# Fitting two helices to a glycine turn on an AMP-binding enzyme

How does a binder grip a stretch of protein that has almost no side chains? This site, on an AMP-binding enzyme C-terminal domain-containing protein from an Actinomycetes bacterium, includes a glycine turn with a tryptophan, a tyrosine and several charged residues nearby. A binder has to meet bare backbone, aromatic rings and charges at once.

The target sequence: MDRESDMILSGGVNIYPREIEDALLLHPEIVEVAVVGRPSREWGEEVVAYVVTNSSRPVEQLVAEAIGDVAPYKRPRQTFLVESLPRNSTGKLLKRELRDQAAATGTTPEVSA

The starting design, an 80-residue minibinder: GGIDFREFVRRNAAFNNREVAAGRADDADLQFAHEIGPVVRRAQDMPPGERRRLLDALLAEVRRKNGALYRFLREFLEEQ

Co-folded model of the target and the binder:
């Protein structure tokens, strides 16, 4: 399911989280994934992933194994291993909460003083 | 005076979306379009002389690789 409001605008290129999420979910050790944008000094936004796994292996290694067919500009700049993704009482993924969390980890473009 | 990187990001996206919709751009084209972003962002922070040299070099490289992107970038920069 492709959602325009979920789109990440990185360096003047639109990136659609669903494409990345679908690729990662093909990996048998990746249980859930949510892809969001976060502020980036170099691109305005950059791609990050929140991943739930059933593995003790490093999450970055699992992502690297799954992401090979995705063009490099679309790939997560950072992957966060989490125990669960935030959902409301009906099970709907709360991507706004993840975007807020990701924003706290990113850097924003700054104007020189 | 200077470069508005946020405006560049929006306009570069609109350009790239049109190229994709018309069947003129693939992932390799979009990868390259993405890679010019950091250069434009860096130019925003530079003194005018260094900025001009960096952007002239960027325009030359873009012209060799993607004529449509070159025309977009040239127009954007002329408006700054």
């Amino acid at each position: 399911m492709d959602r325009e409001s979920d789109m990440i605008l990185s360096g003047g290129v639109n990136i659609y989280p669903r494409e990345i999420e679908d690729a990662l979910l093909l990996h048998p050790e990746i249980v859930e994934v949510a892809v969001v944008g976060r502020p980036s000094r170099e691109w305005g936004e950059e791609v990050v992933a929140y991943v739930v796994t059933n593995s003790s292996r490093p999450v970055e290694q699992l992502v690297a194994e799954a992401i090979g067919d995705v063009a490099p500009y679309k790939r997560p700049r950072q992957t966060f291993l989490v125990e669960s993704l935030p959902r409301n009482s009906t099970g709907k993924l709360l991507k706004r909460e993840l975007r807020d969390q990701a924003a706290a980890t990113g850097t924003t473009p700054e104007v020189s003083a | 005076g200077g470069i508005d990187f946020r405006e560049f990001v929006r306009r570069n996206a609109a350009f790239n979306n049109r190229e994709v919709a018309a069947g003129r751009a693939d992932d390799a084209d979009l990868q390259f379009a993405h890679e010019i972003g950091p250069v434009v962002r860096r130019a925003q922070d530079m003194p005018p002389g260094e900025r001009r040299r960096l952007l002239d070099a960027l325009l030359a490289e873009v012209r060799r690789k993607n004529g449509a992107l070159y025309r977009f970038l040239r127009e954007f920069l002329e408006e700054q």

Binder helix 1 runs along the target's G11 and G12, while helix 2 crosses the target's W43 and Y73. Each mutant is made from, and compared with, the best design so far, called the working design. All structures and mutation effects here come from computer prediction, with nothing measured.

## The aromatic patch and the turn

What happens with F5->L in helix 1 and H34->K in helix 2? Predicted binding is much weaker. Binder F5 normally rests on target W43, and binder H34 sits among target S10, V13, W43 and Y73, hydrogen-bonding to S10 and W43. The mutant has no reliable placement on the target. Losing both rings plausibly spoils the fit, but neither mutation can be blamed alone.

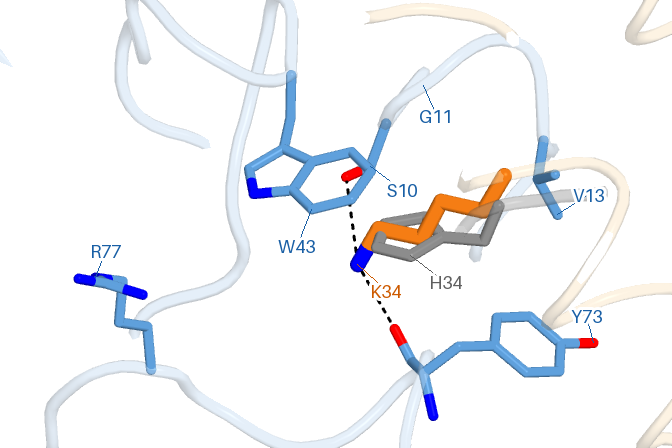
H34->K, with the old side chain in gray, the new one in orange, and target residues including S10, W43 and Y73 in blue. In every panel, a dashed line is a polar contact in that particular model; only those that persist from model to model count as bonds in the text.

How about N12->Q in helix 1 with F32->L in helix 2? Computed binding goes up, and both mutations enter the working design. Like the asparagine before it, binder Q12 hydrogen-bonds to the backbone of target G11 and lies against G12. Binder position 32 has no lasting target contact in either form, so the contacts leave the gain unexplained.

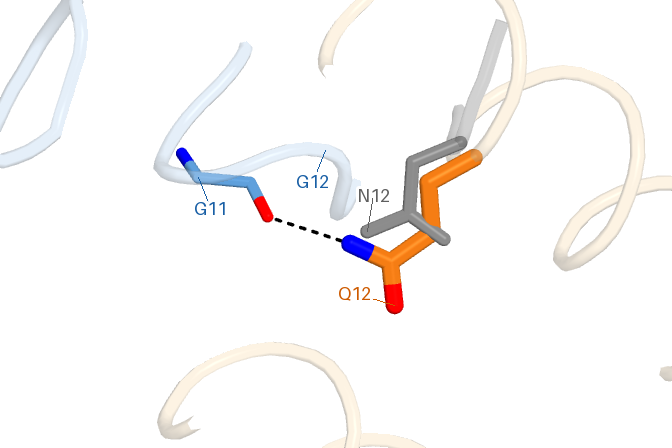
N12->Q beside target G11 and G12.

## Along helix 2

What does L30->P do? The mutant is far less likely to bind, by the model. Binder L30 lays a nonpolar side chain on target Y73, and with proline there is no dependable bound structure. Proline offers less surface and lacks the backbone NH that a helix uses, so either packing or helix shape may suffer.

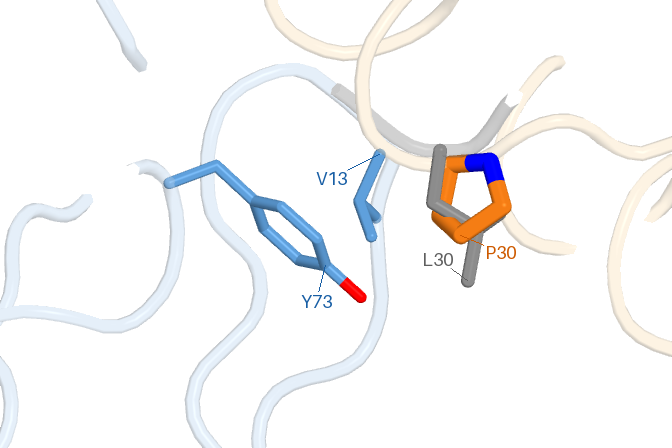
L30->P near target V13 and Y73.

And R41->H, farther along the same helix? Predicted binding is weaker. The binder's arginine hydrogen-bonds to the backbone of the target's own R41, despite their like charges. Histidine keeps that bond, avoids the charge pairing and touches target R41 and E42. These contacts give no clear reason for the decline.

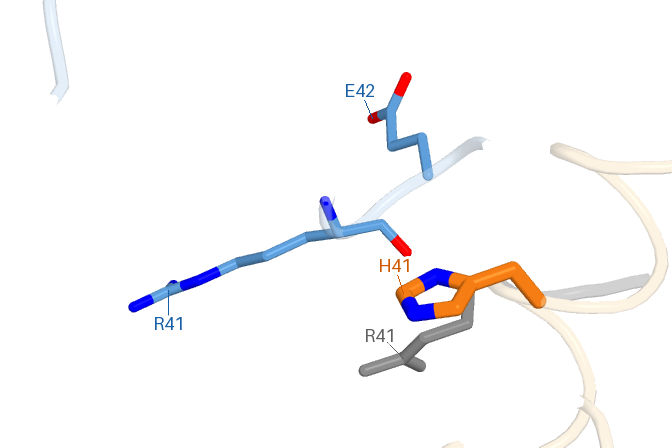
Binder R41->H alongside target R41 and E42.

What comes of pairing L30->Y with F5->M in helix 1? Computed binding goes down sharply. Binder L30 and F5 lean on target Y73 and W43 respectively, and the mutant cannot be placed with confidence. Tyrosine may be too bulky, or methionine a poor substitute for a flat ring.

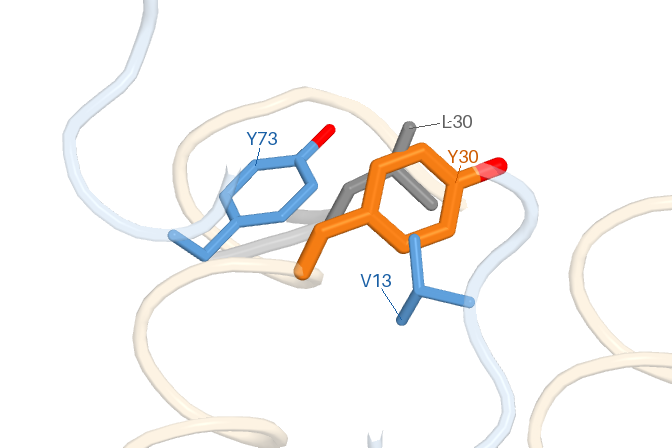
L30->Y with target V13 and Y73.

How does P38->E fare together with F8->V in helix 1? Predicted binding is far weaker. Binder P38 sits against target W43, whereas binder F8 only grazes target G11. The mutant's position is uncertain. A charged glutamate may suit the tryptophan less well than proline's nonpolar ring, though the valine could contribute too.

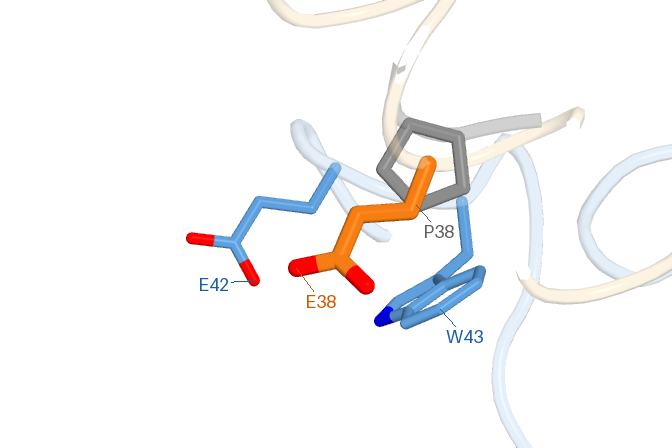
P38->E near target E42 and W43.

## The polar stretch of helix 1

What follows from R6->E and N17->D? The mutant is more likely to bind, by the model, and becomes the working design. Binder D17 retains the asparagine's hydrogen bond to target N14, binder position 6 has no consistent contact before or after, and binder V9 now reaches target G12. A carboxylate may accept that hydrogen bond better, or the added negative charge may help generally, but the two mutations are not tested apart.

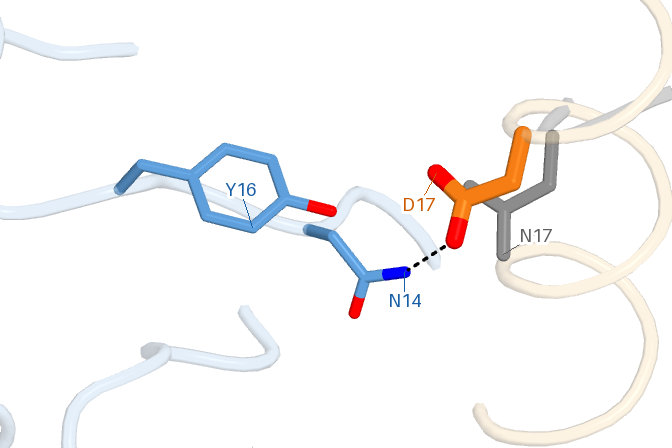
N17->D with target N14 and Y16.

What about N16->D, combined with D45->N in helix 2? Computed binding goes down a long way. In the working design, binder N16 hydrogen-bonds to the backbone of target G12, and binder D45 forms a salt bridge with target R41. No trustworthy complex emerges for the mutant. Either change could be responsible: aspartate's side chain cannot donate a hydrogen bond to a backbone carbonyl, and asparagine has no charge for a salt bridge.

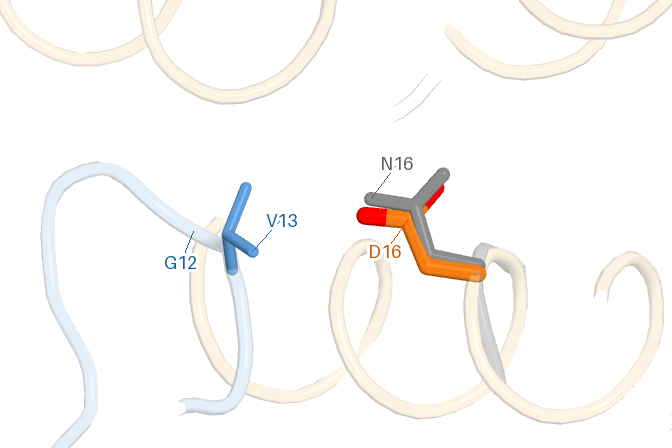
N16->D beside target G12 and V13.

## The middle of helix 2

What is the effect of H34->F alone? Predicted binding is much weaker. Phenylalanine still touches target S10, W43 and Y73, but loses histidine's hydrogen bond to S10 and its contact with target V13. A ring by itself seems insufficient here, and histidine's polar nitrogens and smaller size probably matter.

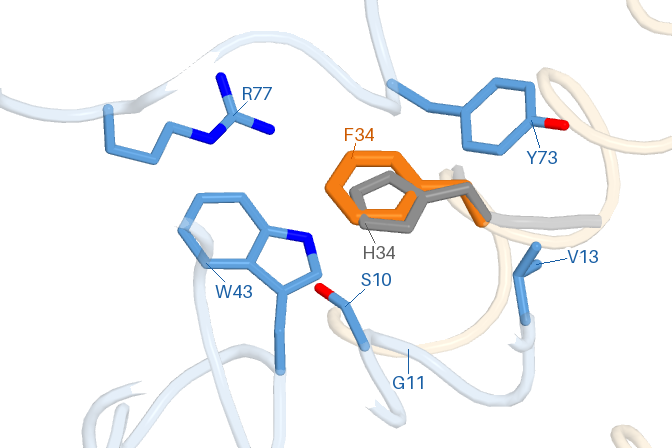
H34->F among target S10, V13, W43 and Y73.

How do A33->E and P38->I work out together? This mutant is much less likely to bind, by the model. Binder A33 just brushes target G11 and V13, while binder P38 meets target E42 and W43. The mutant has no well-defined placement to inspect. Crowding by either larger side chain is one possible cause.

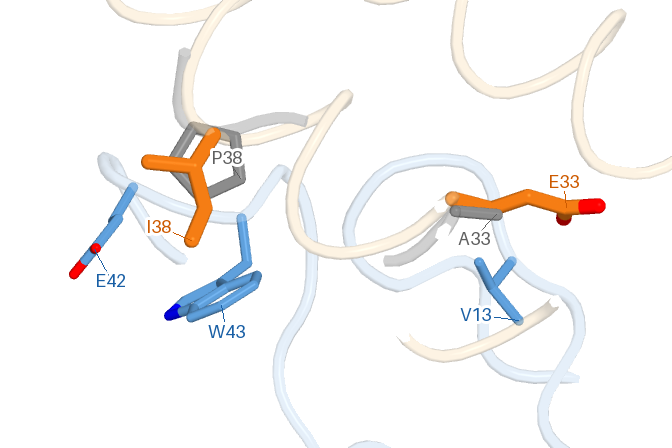
P38->I and A33->E with target V13, E42 and W43.

What does A33->T do by itself? Computed binding goes down steeply. Threonine makes fuller contact with target V13 than alanine does, but binder V9 loses touch with target G12, and binder Q12 loses its hydrogen bond to the backbone of target G11. Extra bulk may push the turn away from helix 1, which would also fit the result with glutamate.

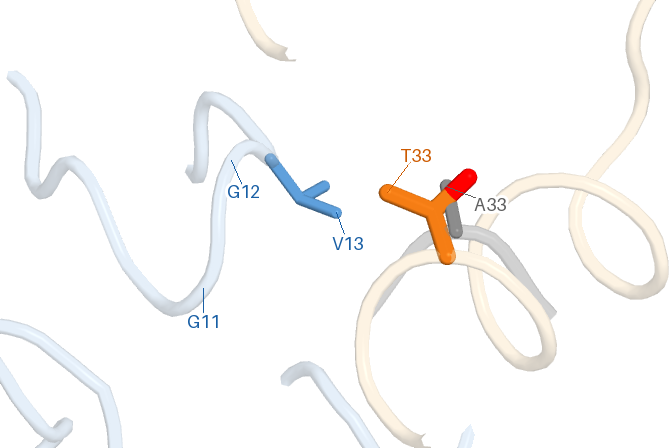
A33->T next to target G11, G12 and V13.

And G37->A, one helical turn along? Predicted binding is stronger, so the working design takes on the alanine. Glycine only skims target G11 and E42, whereas alanine settles against G11. Binder F5 gains contact with target E42, binder A13 with target G12, and binder H34 adds a backbone hydrogen bond to target W43. Meanwhile, binder V9 parts from target G12, and H34 from target V13. The methyl group likely fills a small gap and may also steady the helix.

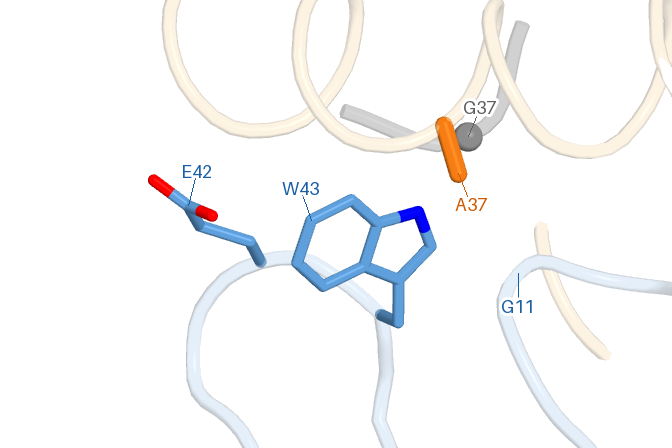
G37->A with target G11, E42 and W43.

What happens when D27->S accompanies H34->S? The design is far less likely to bind, by the model. Binder D27 touches target A71, hydrogen-bonds to Y73 and forms a salt bridge with K74, while serine hardly reaches A71 and Y73. At binder position 34, serine keeps contact with target Y73 but gives up the packing and hydrogen bonds with S10 and W43. Both serines look too short, though their shares of the loss are unknown.

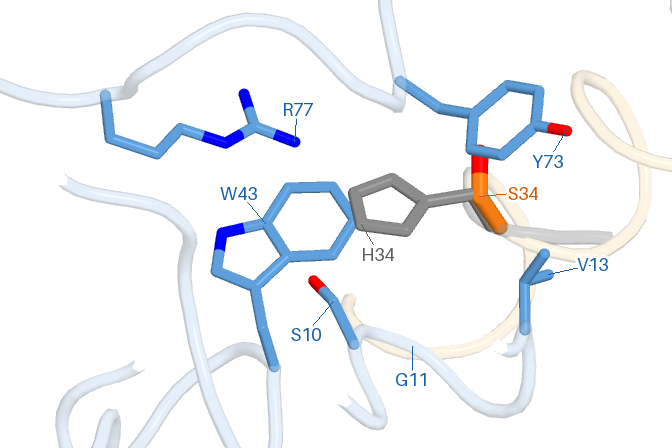
H34->S amid target S10, V13, W43 and Y73.

## Around the glycine turn

How does Q12->F in helix 1 fare? Computed binding stays about level, and the working design keeps its glutamine. Phenylalanine still lies against target G12 but lacks the hydrogen bond to the backbone of G11. That bond may be dispensable, or the ring's broad surface may make up for it.

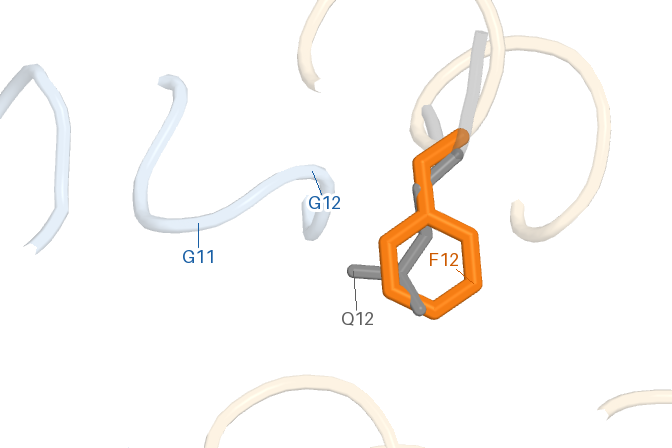
Q12->F beside target G11 and G12.

What about its neighbor, A13->I? Predicted binding is far weaker. Isoleucine preserves alanine's contact and backbone-to-backbone hydrogen bond with target G12. It also reaches target L9, but binder V9 loses its own contact there. The branched side chain may be displacing a neighbor in a space with little room to spare.

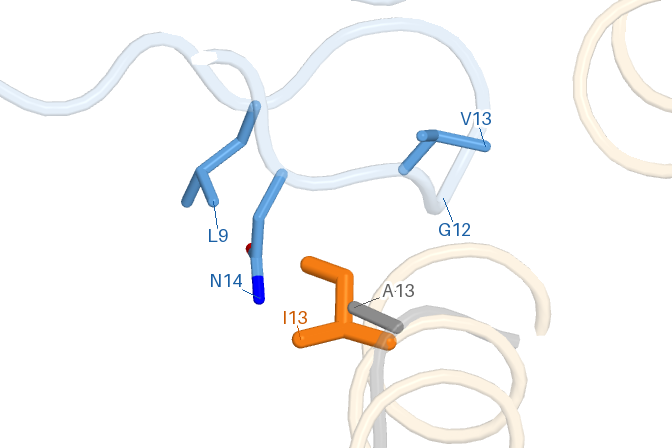
A13->I among target L9, G12, V13 and N14.

What does A37->P do in helix 2? Computed binding goes down by a large margin. Proline rests on target G11 as alanine does, and binder H34 regains contact with target V13, so the contacts do not account for the drop. A proline directly before binder P38 may strain the helix in a way that glycine and alanine do not.

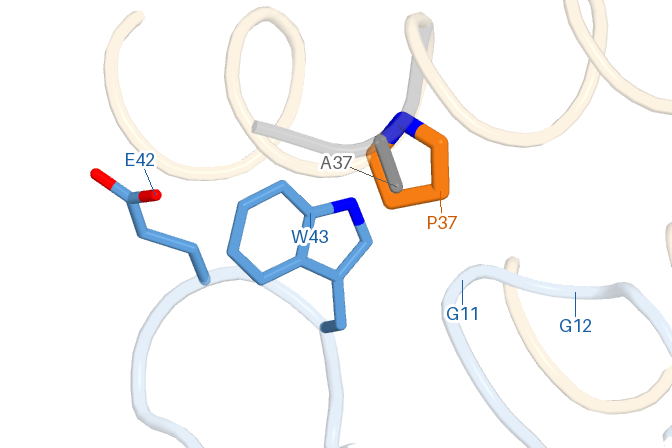
A37->P with target G11, G12, E42 and W43.

## The whole interface

The best design overall carries R6->E, N12->Q, N17->D, F32->L and G37->A. Its predicted binding is much stronger than the starting design's, and its interface is modelled with confidence.

Its sequence: GGIDFEEFVRRQAAFNDREVAAGRADDADLQLAHEIAPVVRRAQDMPPGERRRLLDALLAEVRRKNGALYRFLREFLEEQ

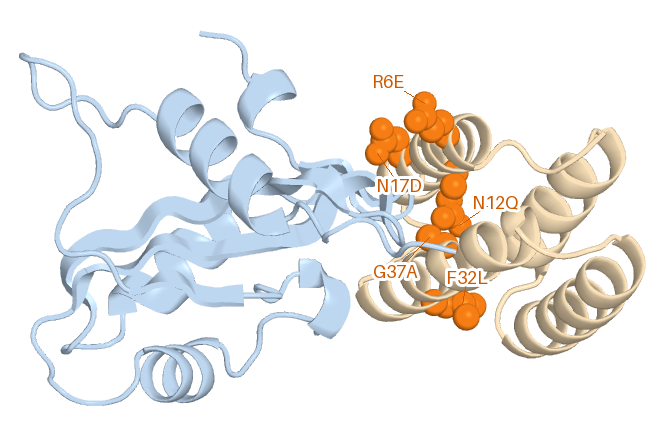
The final complex, with the target in pale blue, the binder in pale orange and the side chains that differ from the start as orange spheres.

On binder helix 2, the predictions favor histidine at position 34, where a compact polar ring can both hydrogen-bond and pack among target S10, W43 and Y73. They also favor alanine at binder positions 13, 33 and 37, close to the glycine turn. At 37 a methyl group does better than none, while the larger side chains tried at 13 and 33 do much worse.

Around that center, the favored design keeps nonpolar binder F5 and P38 on target W43, and binder L30 on target Y73. Its polar contacts join binder N16 to the backbone of target G12, binder D17 to target N14, and binder D27 to target Y73 and K74. Most of these positions change only in paired mutations, so their individual needs are less certain. Binder position 41 does better with arginine than histidine, and position 12 accepts either an amide or an aromatic ring.

The predictions argue against replacing H34, putting new prolines into helix 2, or adding bulk where the binder's alanines meet the turn, even when that bulk makes a new contact.